# A nanobody against an archaeal ArsR-type protein

A glutamate on one of the target's helices sits amid several side chains of the starting nanobody, one of them a lysine that forms a salt bridge with it. The target is an archaeal protein with an ArsR-type helix-turn-helix (HTH) domain. Every structure and binding outcome here comes from prediction, not measurement.

Target sequence: MNGQVEDVNTKRAYMYDVEAVKVFSLMYNLFGPSIEMKVIRALCVKGSCSLRGLAKSVDIHHTNLAKYIARMSELGIIEWEQVGRTKVIRISSEYAFLKRLFTR

Starting nanobody: QVQLVESGGGLVQAGGSLRLSCAASRRTSGINAMAWFRQAPGKEREFVAKILLIVGYATYGDSVKGRFTISRDNAEYLVYLQMDSLKPEDTAVYYCAASLPGRDSRSPGGADYWGQGTQVTVSS

In silico complex, binder last:
């Protein structure tokens, strides 16, 4: 096995990935294979999403999804904002680092 | 709205331990992180530890990692800071802070609510 050279930036990037994996796993332990986890995953991939677009992504009707969004917002996991007719949804900034699991 | 009350500070010899407590009001929902900061005389307020309340995940400032443990009581809106292997440089006023979504809970400017602080003094 070749010798390994690590620099500070590589070590910090690895630590952030470990943190994201651990927190995502804790969320999975909390919610299980549920609509909430599908929402979290979709928002991590897409950034922000309209209510209807998110409902399409997680394959439920938007009126049903709205109940989950309200509850997840009260828990501080997601945020939403009304922009005209459109409700725009994103993962809360405290959990935004989870996006690293899904981006390059 | 949210009231934060710290307790558990005091005088302790180097190498000793203290446990700080912070109680948050149950009246305000939406708080997603709680943290401890500290401020020594003549220094800026320093991040010590934070916990993501829903999942219980903790992170620490470099100067306290391995010695301090932040934890929560799910049922009571309580957050604790267990401080072990205390050193004189840990002497400071310790502040509990809470953040609403959209804030950077590692920065003093990202806290929405603050306690009044509790003094910790570590003697040689």
């Amino acid at each position: 096995m070749n010798g390994q050279v690590e620099d500070v930036n590589t070590k910090r990037a690895y630590m952030y990935d470990v943190e994201a994996v651990k927190v995502f796993s804790l969320m999975y332990n909390l919610f299980g294979p549920s609509i909430e986890m599908k929402v979290i995953r979709a928002l991590c991939v897409k950034g922000s999403c309209s209510l209807r677009g998110l409902a399409k992504s997680v394959d439920i009707h938007h009126t049903n999804l709205a109940k989950y969004i309200a509850r997840m917002s009260e828990l501080g996991i997601i945020e939403w904002e009304q922009v005209g007719r459109t409700k725009v949804i994103r993962i809360s900034s405290e959990y935004a680092f989870l996006k690293r699991l899904f981006t390059r | 709205q949210v009231q934060l009350v710290e307790s558990g500070g005091g005088l302790v010899q180097a190498g000793g331990s203290l446990r700080l407590s912070c109680a948050a009001s149950r009246r305000t929902s939406g708080i997603n992180a709680m943290a401890w900061f500290r401020q020594a005389p003549g220094k800026e307020r320093e991040f010590v530890a934070k916990i993501l309340l829903i999942v219980g995940y903790a992170t620490y400032g470099d100067s306290v990692k391995g010695r301090f443990t932040i934890s929560r009581d799910n049922a009571e809106y309580l957050v604790y800071l267990q401080m072990d292997s205390l050193k004189p440089e840990d002497t400071a006023v310790y502040y509990c802070a809470a953040s609403l979504p959209g804030r950077d809970s590692r920065s003093p400017g990202g806290a929405d609510y603050w306690g009044q602080g509790t003094q910790v003094t570590v003697s040689s």

Numbering runs sequentially along each chain, without an antibody scheme, so the glutamate is target E94 and the lysine binder K50. Each variant is made from, and compared with, the best design so far.

## I54K

Q: Binder I54, in CDR2, rests against target L75. Can lysine take its place?

A: The variant comes out far behind in the prediction, with no reliable placement on the target. Lysine probably pays heavily for bringing a charge into nonpolar surroundings.

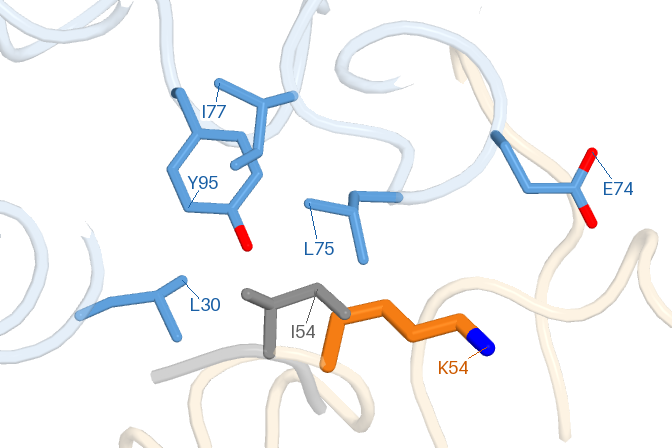
I54K near target L30, E74, L75, I77 and Y95, with the old side chain gray, the new one orange and target residues blue. Here and below, any dashes link polar atoms that lie close in one sampled model; the discussion ignores those that don't recur across predictions.

## Y57F

Q: Binder Y57, also in CDR2, lies along target E19, K22, V23 and L26. What happens without its hydroxyl?

A: The prediction puts phenylalanine behind, and its position is uncertain. The hydroxyl may suit the charged edge of this patch, though no specific hydrogen bond is identified.

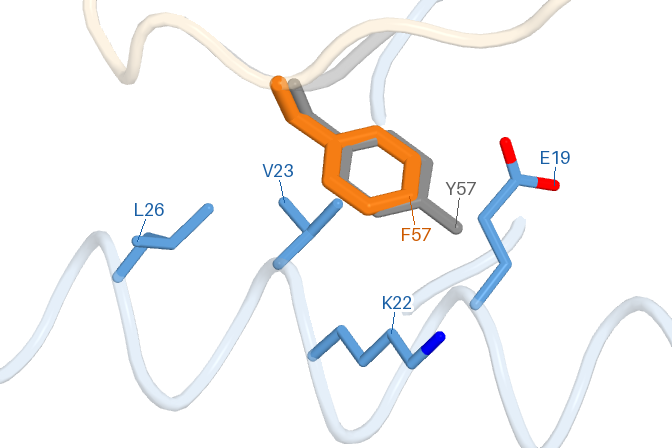
Y57F beside target E19, K22, V23 and L26.

## I54F

Q: What if an aromatic ring replaces binder I54 against target L75?

A: It comes out about level, so isoleucine stays. The ring keeps target L75 and reaches L30, F31 and I77, while binder S29 gains a hydrogen bond to target E74. The added contacts bring no clear predicted benefit.

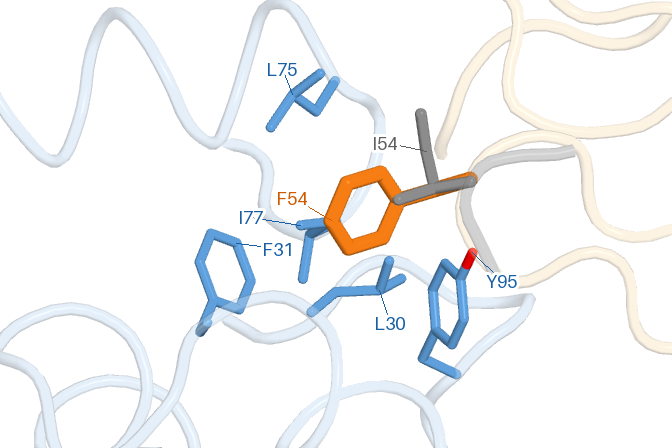
I54F among target L30, F31, L75, I77 and Y95.

## I54H

Q: How does histidine, a smaller and polar ring, fare where binder I54 meets target L75?

A: This variant falls behind, without a dependable pose. Since phenylalanine is tolerated, polarity is a likelier problem than bulk.

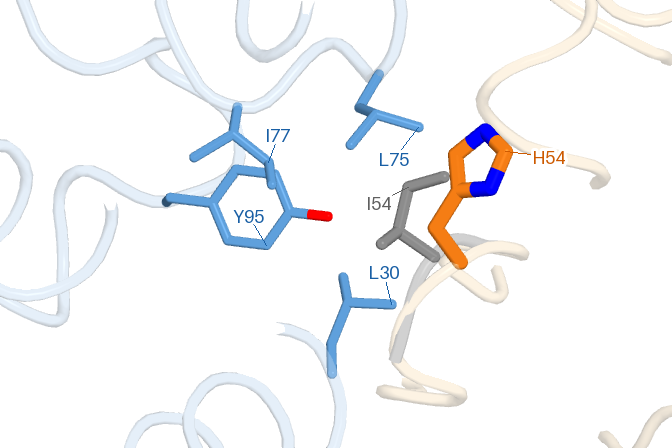
I54H near target L30, L75, I77 and Y95.

## T59V

Q: Binder T59, in CDR2, only grazes target E19. Does swapping its hydroxyl for a methyl matter?

A: The prediction hardly moves, and threonine is kept. Valine makes no lasting contact with the target, suggesting a peripheral position.

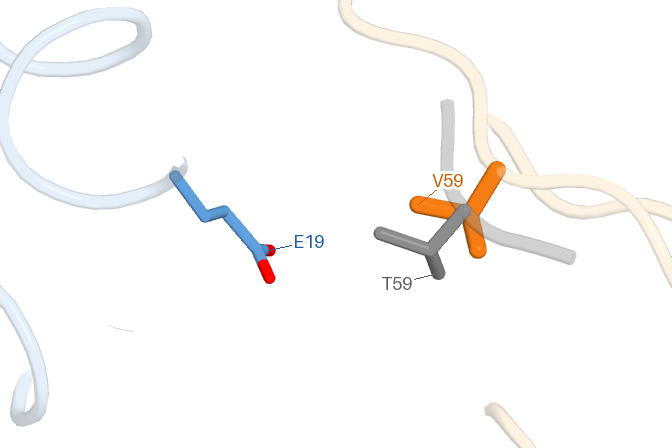
T59V with target E19.

## Y57S

Q: Serine has a hydroxyl but no ring. Can it stand in for binder Y57 along target E19, K22, V23 and L26?

A: It comes out far behind, and the complex cannot be modelled with confidence. Serine is probably too short to cover the helix surface.

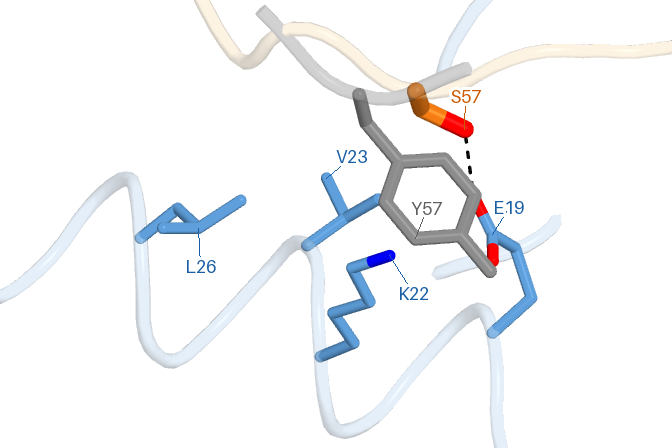
Y57S beside target E19, K22, V23 and L26.

## G102M

Q: Binder G102, in CDR3, makes a backbone hydrogen bond to target S93. What does a methionine side chain do here?

A: G102M comes out ahead in the prediction and is carried forward. M102 keeps the bond and leans on target E79. Binder L52 also gains contact with target V23, and binder P101 with target S92. The flexible side chain probably covers surface that glycine leaves bare.

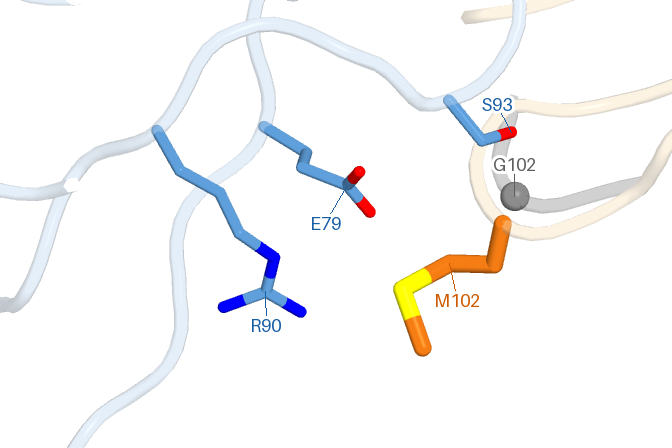
G102M with target E79, R90 and S93.

## L52P

Q: Binder L52, in CDR2, now nestles against target V23, E94 and Y95. How does proline do?

A: The variant lands far behind, with no trustworthy pose. Proline has less reach and no backbone NH, so both packing and loop shape may suffer.

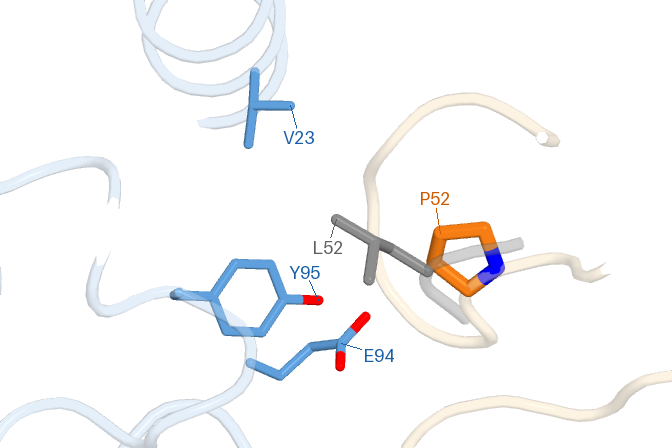
L52P near target V23, E94 and Y95.

## Y57R

Q: Binder Y57 touches target E19, K22, V23 and L26. What about long, positively charged arginine?

A: The prediction places it far behind and leaves the docking unresolved. Arginine could in principle pair with target E19, but it probably suits K22 and the nonpolar V23 and L26 poorly.

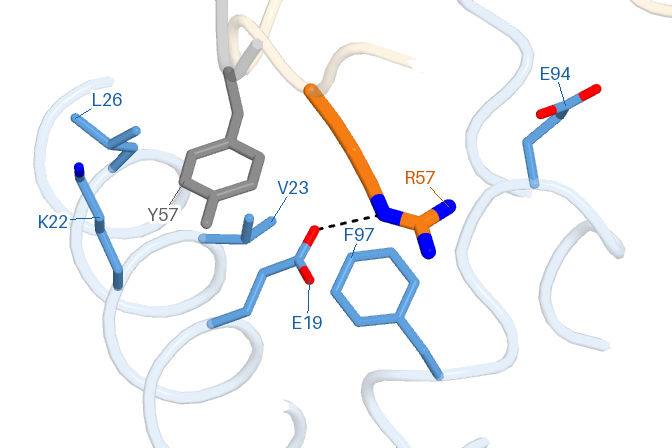
Y57R with target E19, K22, V23, L26, E94 and F97.

## L52T

Q: Can threonine serve where binder L52 meets target V23, E94 and Y95?

A: It comes out far behind, and no convincing arrangement emerges. Shorter and more polar than leucine, it likely leaves this space underfilled.

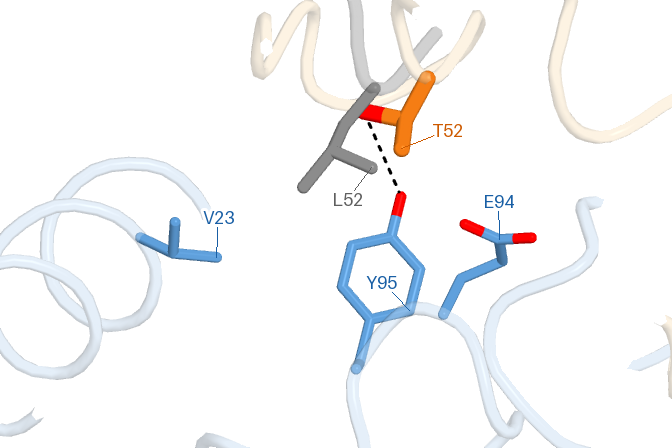
L52T near target V23, E94 and Y95.

## L52F

Q: And if binder L52, against target V23, E94 and Y95, grows into phenylalanine?

A: This too finishes far behind, its pose uncertain. With smaller and larger replacements both losing, the site seems to need leucine's shape as well as its nonpolar character.

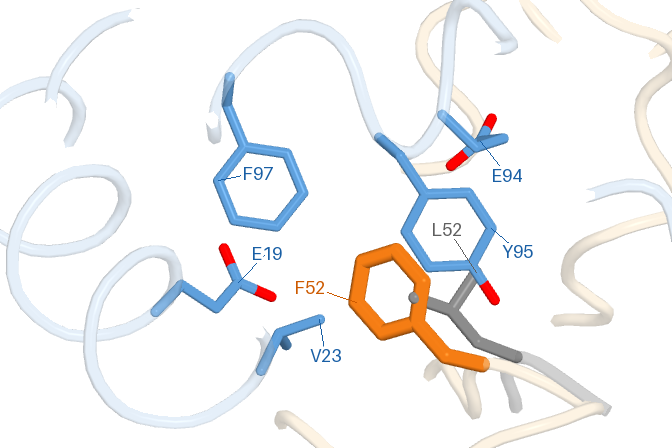
L52F with target E19, V23, E94, Y95 and F97.

## V55S

Q: Binder V55, in CDR2, sits on target L26 and M27. What follows from changing it to serine?

A: The variant drops far behind in the prediction and cannot be placed reliably. A small polar group is probably a poor cover for these greasy side chains.

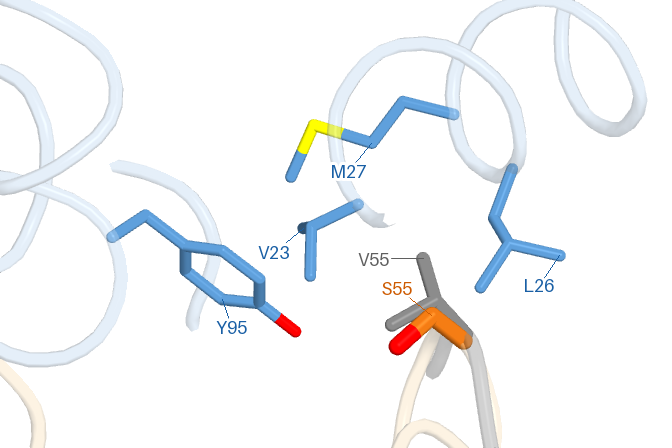
V55S laid onto the earlier design's pose, with target V23, L26, M27 and Y95.

## R106L

Q: Binder R106, in CDR3, just brushes target E19. Does leucine change anything?

A: It comes out ahead and joins G102M in the best design so far. L106 itself has no persistent target contact, but binder S99 now touches target E94. Backbone hydrogen bonds from binder R103 to target S93 and from binder S105 to target E94 disappear, as does the closeness of binder D104 to the like-charged E94. The loop may be rearranging and easing that repulsion.

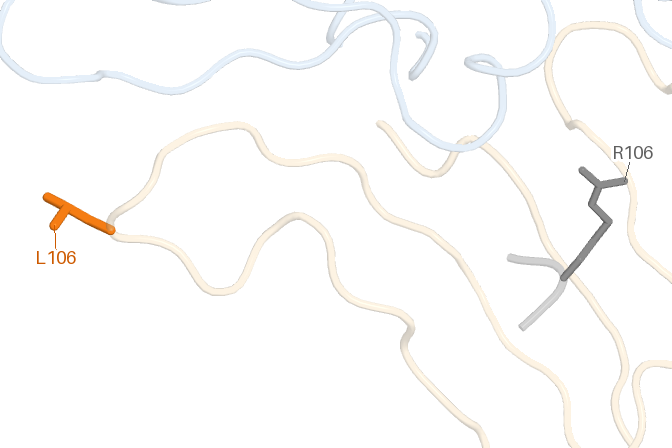
R106L, with the old binder laid onto the new pose and no target residue close enough to draw.

## I54V

Q: Binder I54 still contacts target L75. What does the shorter valine do?

A: The two come out roughly even, and isoleucine remains. V54 touches target L75, I77 and Y95, so a smaller nonpolar group appears acceptable.

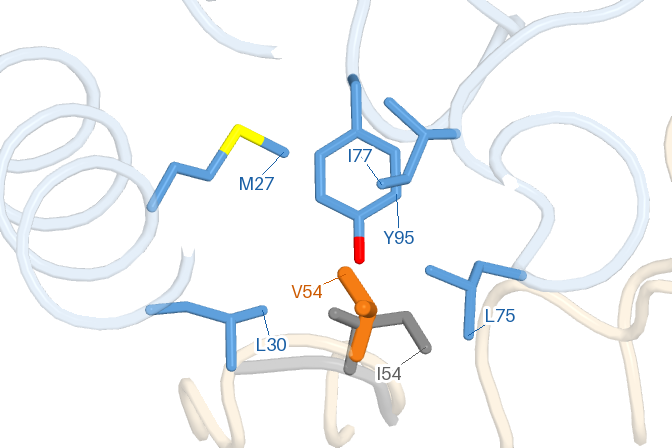
I54V among target M27, L30, L75, I77 and Y95.

## G30F

Q: Binder G30, in CDR1, shares a backbone-to-backbone hydrogen bond with target E74. What if it becomes phenylalanine?

A: G30F comes out behind in the prediction. The ring rests on target E74, but the backbone bond is gone. Binder S99 gains a hydrogen bond to target E94, while binder P101 loses target S92. Glycine's flexibility may be what permits the backbone pairing.

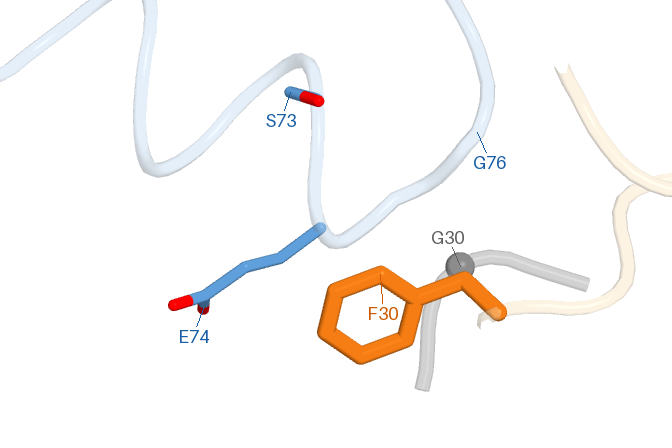
G30F beside target S73, E74 and G76.

## I54L

Q: Leucine has the same atoms as isoleucine, branched differently. How does it do in place of binder I54, against target L75?

A: The prediction puts it ahead, and the mutation is kept. L54 trades target L75 for L30, F31 and I77. Phenylalanine reaches those too, without gain in an earlier design, so leucine's advantage may lie in how it fits.

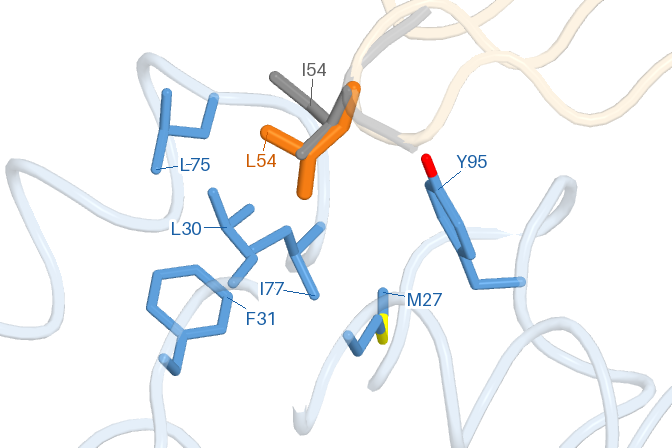
I54L among target M27, L30, F31, L75, I77 and Y95.

## L106A

Q: Binder L106 has no stable contact with the target. What happens when it is trimmed to alanine?

A: The variant comes out far behind. A106 likewise stays clear of the target, but binder M102 loses target E81, and binder R103 loses both its contact with target S73 and its backbone hydrogen bond to target W80. Leucine probably supports the shape of CDR3.

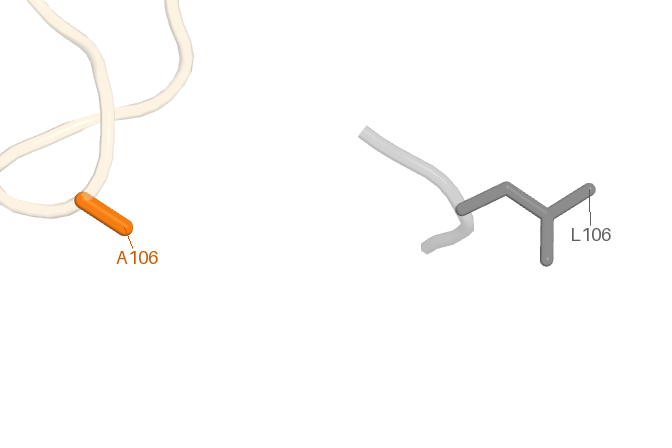
L106A, with the old binder laid onto the new pose and no target residue near enough to show.

## The resulting design

The best design overall is I54L/G102M/R106L. It comes out far ahead of the start in the prediction, with a moderately confident interface.

Final sequence: QVQLVESGGGLVQAGGSLRLSCAASRRTSGINAMAWFRQAPGKEREFVAKILLLVGYATYGDSVKGRFTISRDNAEYLVYLQMDSLKPEDTAVYYCAASLPMRDSLSPGGADYWGQGTQVTVSS

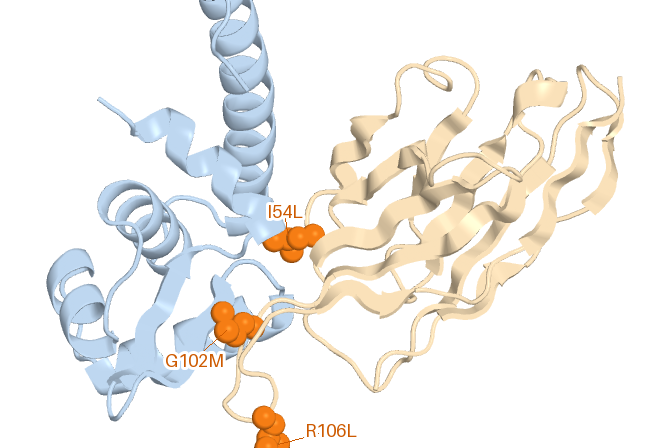
The final complex, with the target pale blue, the binder pale orange and the side chains changed by I54L/G102M/R106L as orange spheres.

## What this target wants

The predictions favor a closely fitted, largely nonpolar CDR2. Binder L52 meets target V23, Y95 and F97; binder L54 meets target L30, F31 and I77; and binder V55 covers target L26 and M27. Tyrosine at binder position 57 lies along target E19, K22, V23 and L26, and both its ring and its hydroxyl seem to count.

In CDR3 they favor methionine at 102, which in the final model touches target E81 and makes backbone hydrogen bonds to E79 and W80. They also favor leucine at 106, apparently as support for the loop. In CDR1, binder G30 keeps its backbone bond to target E74. Binder N32, A33, K50 and S99 surround target E94, though no variant tests them.

The changes to avoid, by these predictions, are polar or charged side chains at binder positions 54 and 55, smaller or bulkier ones at 52, loss of tyrosine at 57, a large ring at 30 and alanine at 106.